# A minibinder interface on an anti-sigma factor antagonist

A phenylalanine on one helix of the target, an anti-sigma factor antagonist from Bacillales, meets side chains from three strands of a 75-residue minibinder. Nearby, a binder helix lies across glycines flanked by arginines. All structures and binding effects described here are predicted, and none is measured.

Target sequence: MADINQIDDIVVVTLAGELDNLQANRIRSTISSSIFTGKVRGIIWDLSRLGFMDSAGIGLILGRMRDLAPYNGETFIINPSPTMEKIFNFSGLGSNIRHGSVESVIGEIGGVLYEK

Starting binder: MNKKSLVPFSTELDGKTRYVVAFIEEDEDGKIDIVMAELMSEEAYLDVRDFLEGRDQIEVSKEEAEELARLALNQ

The predicted pose of the binder on its target:
Amino acid sequence: MADINQIDDIVVVTLAGELDNLQANRIRSTISSSIFTGKVRGIIWDLSRLGFMDSAGIGLILGRMRDLAPYNGETFIINPSPTMEKIFNFSGLGSNIRHGSVESVIGEIGGVLYEK
Amino acid sequence: MNKKSLVPFSTELDGKTRYVVAFIEEDEDGKIDIVMAELMSEEAYLDVRDFLEGRDQIEVSKEEAEELARLALNQ
Repeated sequence: MADINQIDDIVVVTLAGELDNLQANRIRSTISSSIFTGKVRGIIWDLSRLGFMDSAGIGLILGRMRDLAPYNGETFIINPSPTMEKIFNFSGLGSNIRHGSVESVIGEIGGVLYEK
Repeated sequence: MNKKSLVPFSTELDGKTRYVVAFIEEDEDGKIDIVMAELMSEEAYLDVRDFLEGRDQIEVSKEEAEELARLALNQ
């Protein structure tokens, strides 16, 4: 199950239960459309309630990171399980992982926005 | 210190195109250990492949690709 919310220029994707290929494809389409408006500056993947993820989830996140690259967008992954964290490290995403609340990570991005 | 990599590939197995990702560790001597391999959808494969574009990538032979695809099928 997935819930997608946009707060200003930040998209928060909450994943719960199991992520399969059908859900991954639906989420991919929605988020890519948002990114290509040029109005998204960050995506937060909240995995706190996600019980299982396979390569469908890895492809989903990596593809959207690539979609964000032309816009200098940031990606954060919140509260992955230890097993998922090890898997993310194979893709070089260790520095994108946060353990804590969505609000804390939104604040981290917001601090950057005030530095203009 | 072991280098961790994703290696996405496609291969023909049992008359079907299979999309696979291998999770690989390479030690300092260049020895490769395949930690796991998983089947993926074409969409996920393209996402991973495109994300890795321009990075140094480990090549898999046709024989290795078929072996890994069979391992992934049996998981």

Each step applies one or more swaps to the incumbent, the best design so far, and is judged against it.

## The aromatic contact and the strand edges

The first step is Phe51Leu, in the binder's first helix, where the ring rests against target Leu62 and Met65. The variant comes out far behind in the prediction. It cannot be placed reliably on the target, suggesting that leucine, though hydrophobic, covers too little of this patch.

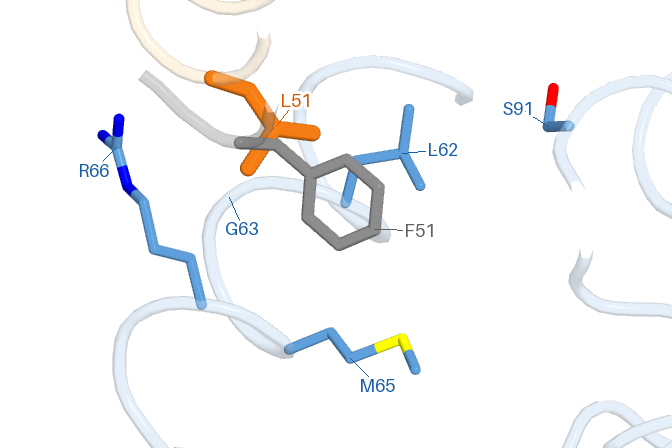
Phe51Leu near target Leu62 and Met65, with the old side chain gray, the new one orange and target residues blue. These views use one predicted model apiece and draw its polar contacts as dashes; the text follows the consensus of the predictions, so the two can differ.

Glu38Gln alters a third-strand residue that hydrogen-bonds to the backbone of target Ser55. The prediction is essentially unchanged, and the starting design stays. Glutamine keeps the bond and adds contact with target Asp54, so the bond appears not to need a charge.

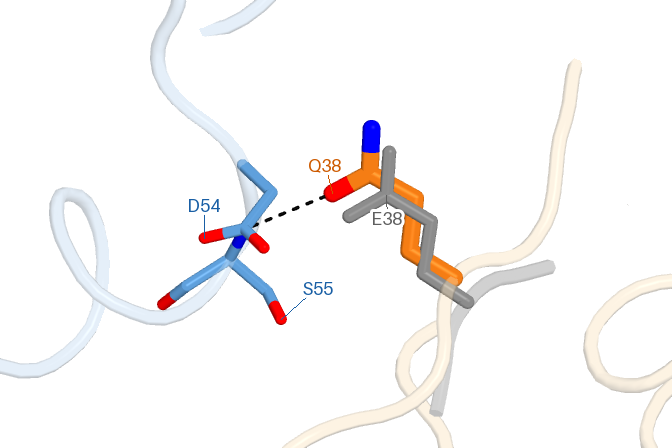
Glu38Gln beside target Asp54 and Ser55.

Lys4Glu reverses the charge of a first-strand residue lying against target Phe90. A weaker binder is expected. Glutamate still reaches the ring, while binder Glu43 loses contact with target Asn25. An aromatic face may favor lysine's long, positively charged side chain.

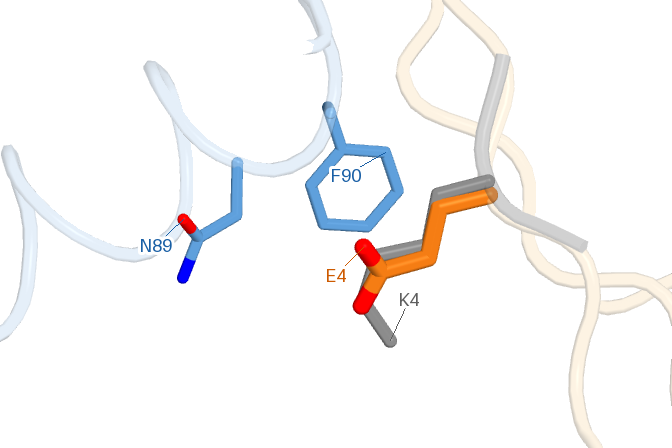
Lys4Glu with target Asn89 and Phe90.

Met1Ser/Glu38Gln/Glu59Gln combines the swap facing target Ser55 with two at loop positions that have no lasting target contact. This design comes out ahead in the prediction and becomes the incumbent. Gln38 retains its hydrogen bond, and the other two remain uninvolved. The contacts do not explain the gain, and no single swap can be credited.

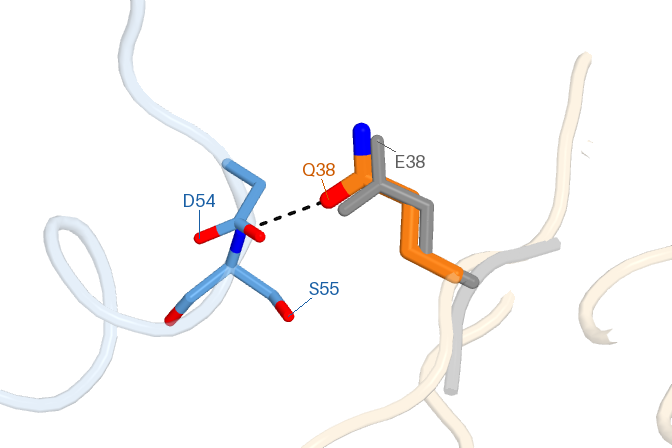
Glu38Gln shown against target Asp54 and Ser55.

## The binder helix and the neighboring sheet

Asp47Val replaces a helix residue that lies over target Gly59 and Gly63 and forms salt bridges with target Arg28 and Arg64. The variant is expected to be a much weaker binder. No dependable binding mode emerges, plausibly because valine cannot pair with the arginines and brings a branched side chain to a close approach between helices.

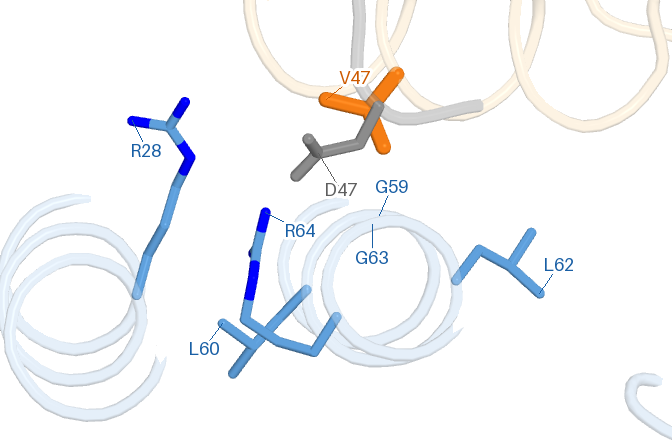
Asp47Val among target Arg28, Gly59, Gly63 and Arg64.

Lys4His/Leu6Tyr/Leu39Val alters the sheet. Lys4 touches target Phe90; Leu6 touches target Phe90 and Ser91 and shares a backbone hydrogen bond with the former; Leu39 bonds through its backbone to target Ser55. Together the swaps fall far behind in the prediction, and the binder's placement becomes uncertain. New rings could crowd target Phe90, but the effects cannot be separated.

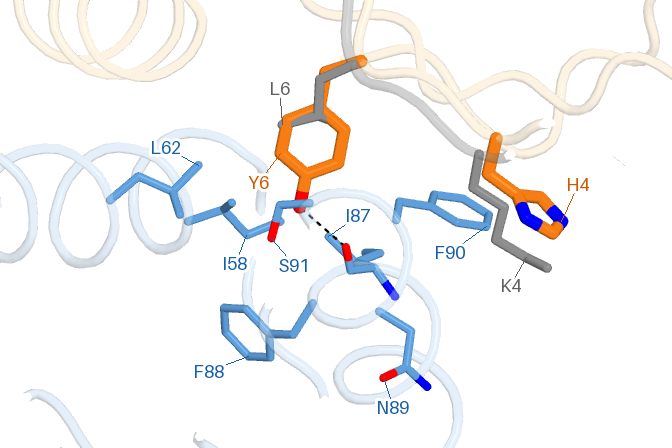
Leu6Tyr and Lys4His near target Asn89, Phe90 and Ser91.

Glu43Ala/Val48Met/Phe51Leu lies wholly in the helix. Glu43 only grazes target Asn25 and Arg28, Val48 contacts target Leu62, and Phe51 covers target Leu62 and Met65. Predicted binding is much weaker, with no trustworthy arrangement of the complex. Phe51Leu did this alone and could suffice here; the other swaps do not rescue it.

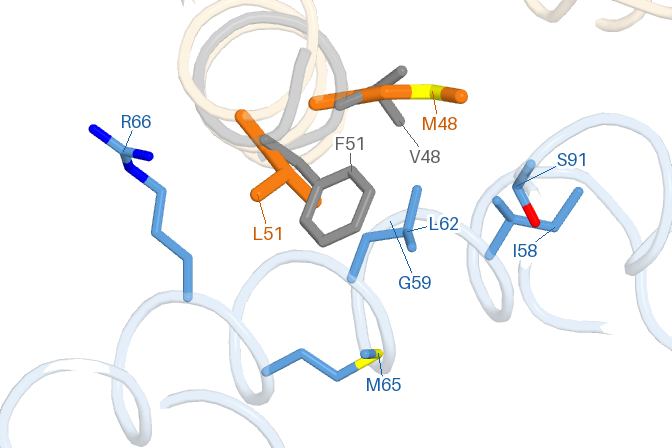
Phe51Leu and Val48Met, laid onto the earlier design's pose, near target Leu62 and Met65.

Glu43Ala is next tried alone, shortening the side chain that skims target Asn25 and Arg28. It comes out level in the prediction and is not retained. Alanine is just as marginal a contact, so the glutamate probably contributes little.

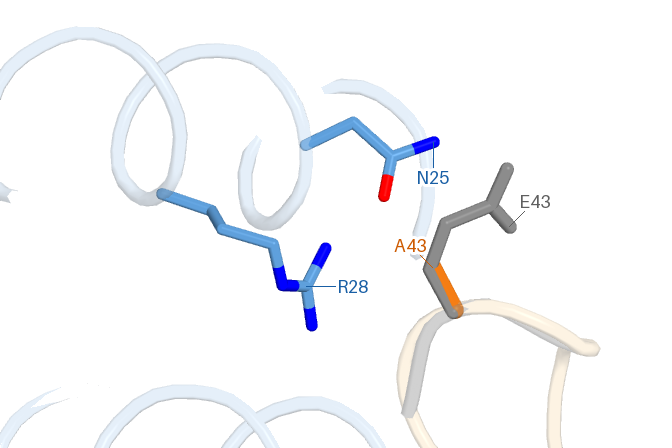
Glu43Ala facing target Asn25 and Arg28.

Phe51Arg puts a charge in place of the ring on target Leu62 and Met65. The prediction puts it far behind, and no reliable docking is found. Arginine is probably ill suited to a nonpolar patch bordered by the target's own Arg66.

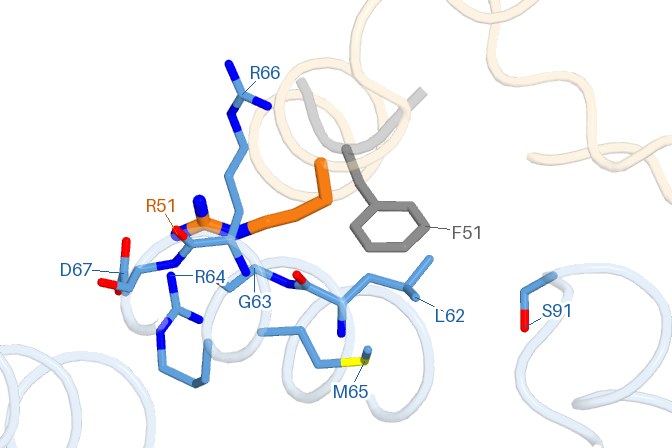
Phe51Arg, laid onto the earlier design's pose, near target Leu62, Met65 and Arg66.

Asp47Glu lengthens the acid that bridges target Arg28 and Arg64 above the glycines. A much weaker binder is expected. Yet glutamate keeps the salt bridges and glycine contacts, and binder Glu43 gains a bridge to target Arg28. These contacts do not explain the loss. Together with the valine result, it suggests that the site needs both negative charge and a compact shape.

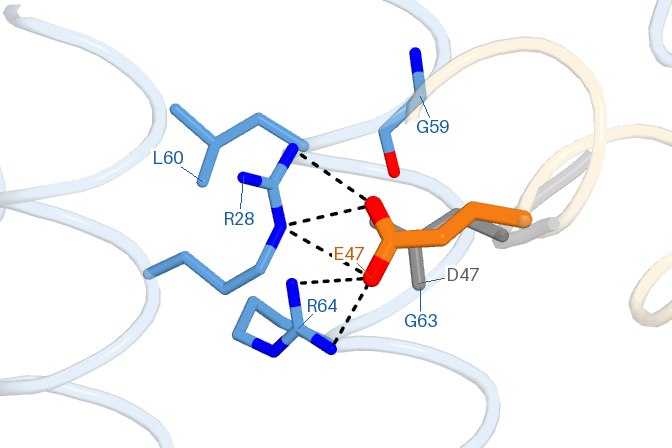
Asp47Glu with target Arg28, Gly59, Gly63 and Arg64.

Phe23Tyr/Phe51Met/Glu53Gln changes the second-strand ring that contacts target Ile58, Ile87 and Phe90, the helix ring on target Leu62 and Met65, and a loop salt bridge to target Arg66. The combination comes out well behind in the prediction. Tyr23 loses target Ile58, Met51 keeps the old partners and adds target Arg66, and Gln53 merely brushes that arginine. The added hydroxyl, the missing ring or the lost charge could each be responsible.

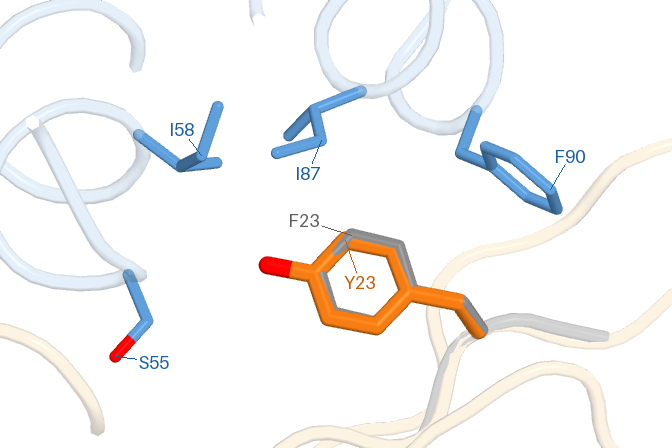
Phe23Tyr near target Ile58, Ile87 and Phe90.

## Around target Ser55 and the interface rim

Ser41Leu enlarges a binder loop residue in faint contact with target Asn21. The variant is expected to be a weaker binder. Leucine makes fuller contact with the asparagine, but a nonpolar group probably gains little against a polar amide. Serine may also help cap the helix that follows.

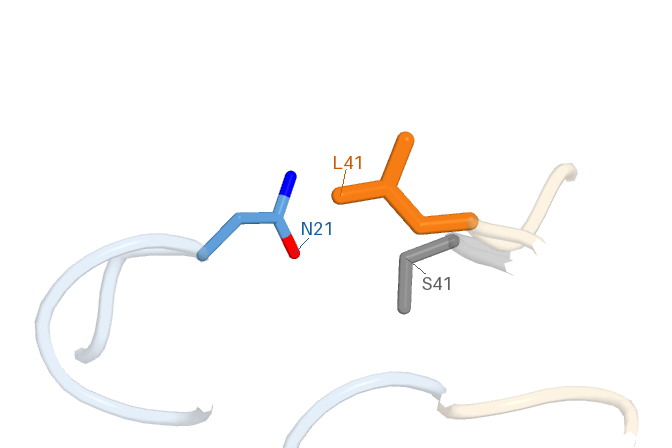
Ser41Leu beside target Asn21.

Met40Ala trims the adjacent loop residue, which rests on target Ser55. It comes out ahead in the prediction and is carried forward. Alanine scarcely reaches the serine, while binder Val21 now contacts it. Removing a long, flexible side chain may let the sheet settle more comfortably.

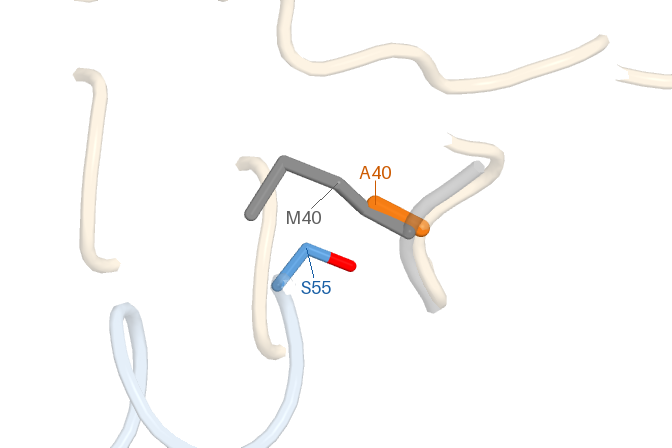
Met40Ala beside target Ser55.

Ser5Gly/Leu39Arg/Arg55Lys follows. Binder Ser5 and Arg55 lightly touch target Phe90 and Ser91, respectively, and Leu39 makes its backbone bond to target Ser55. Weaker binding is predicted. Arg39 preserves that bond and Gly5 still grazes the ring, but Lys55 has no lasting contact. Binder Lys4 also loses target Asn89, and Leu6 loses both its hydrogen bond and its packing with target Phe90. Glycine may loosen the first strand, although no step isolates it.

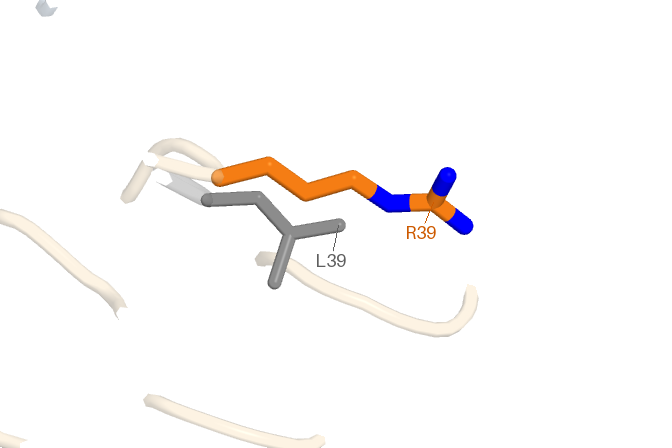
Leu39Arg, with no target residue close enough to be drawn.

Asp50Phe replaces a helix residue that lies against target Arg66 and hydrogen-bonds to it through the backbone. This swap falls far behind in the prediction. The ring still touches the arginine, and binder Val48 gains contact with target Leu62, but the hydrogen bond disappears. Bulk may disturb the local geometry, and the acid's attraction to arginine is also gone.

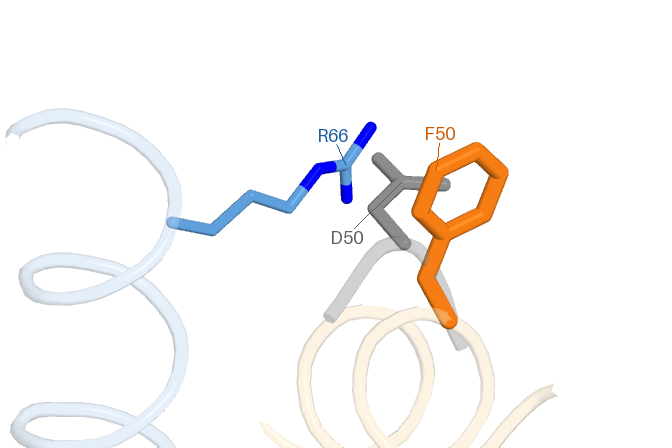
Asp50Phe against target Arg66.

Ala37Val changes a third-strand residue with no regular target contact. The result is expected to be a stronger binder and becomes the incumbent. Valine does not engage the target either, and binder Ser41 loses contact with target Asn21. The benefit may be indirect: valine favors strands and could steady the one carrying Gln38 and Leu39.

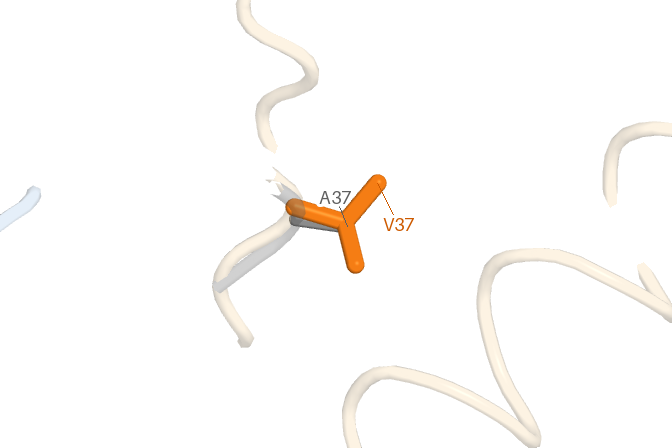
Ala37Val, with no target residue near enough to be drawn.

Val21Leu/Ala40Met/Ile58Val enlarges two binder residues that just reach target Ser55 and shortens the binder's own Ile58, a loop residue without steady target contact. The prediction shows little difference, so the incumbent stands. Leu21 meets target Ile58, Met40 again rests on target Ser55, and Val58 remains uninvolved. Opposing effects could be cancelling.

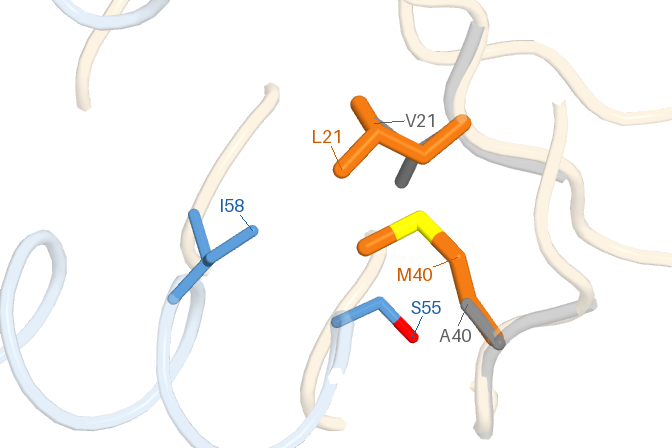
Val21Leu and Ala40Met near target Ser55 and Ile58.

Val21Leu alone lengthens the second-strand residue at the fringe of target Ser55. It comes out far behind in the prediction, with no well-defined position on the target. Since leucine was tolerated alongside Met40 and Val58, its fit seems to depend on the surrounding binder side chains, though the contacts do not show how.

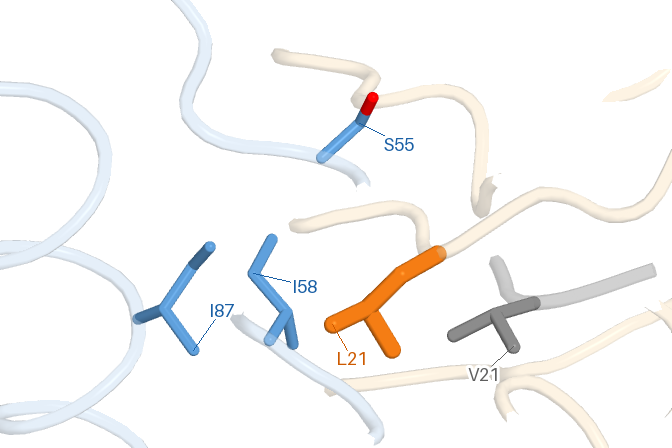
Val21Leu near target Ser55, Ile58 and Ile87.

## The resulting interface

The best design overall carries Met1Ser/Ala37Val/Glu38Gln/Met40Ala/Glu59Gln. It comes out far ahead of the start in the prediction, with a confidently modelled interface.

Final binder: SNKKSLVPFSTELDGKTRYVVAFIEEDEDGKIDIVMVQLASEEAYLDVRDFLEGRDQIQVSKEEAEELARLALNQ

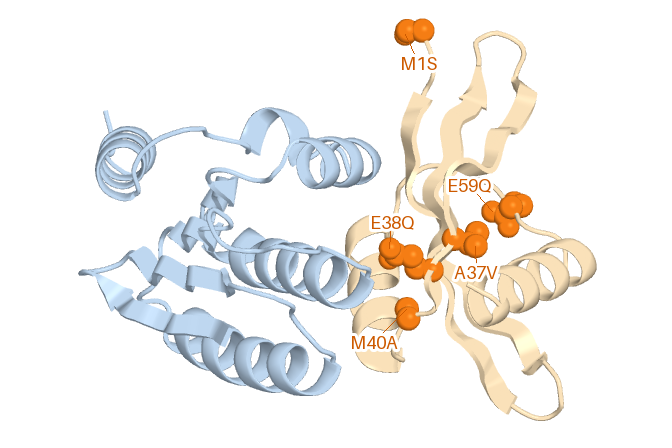
The final complex, with the target pale blue, the binder pale orange and side chains that differ from the start as orange spheres.

The predictions favor a binder that surrounds target Phe90 with Lys4, Leu6, Phe23, Glu25 and Val35, and covers target Ile58 and Ile87 with Phe23. Lysine is preferred to glutamate at binder position 4; evidence on positions 6 and 23 comes only from combined swaps. On the helix, the predictions favor phenylalanine at 51 against target Leu62 and Met65, and aspartate at 47 between target Arg28 and Arg64. Asp50 and Glu53 supply acidic partners for target Arg66, whereas Glu43 appears dispensable.

Near target Ser55, the favored arrangement keeps the hydrogen bonds from binder positions 38 and 39, with small residues at 40 and 41 and valine at 21 and 37. The predictions argue against leucine or arginine at 51, valine or even glutamate at 47, phenylalanine at 50, leucine at 41, and leucine at 21 without accompanying changes.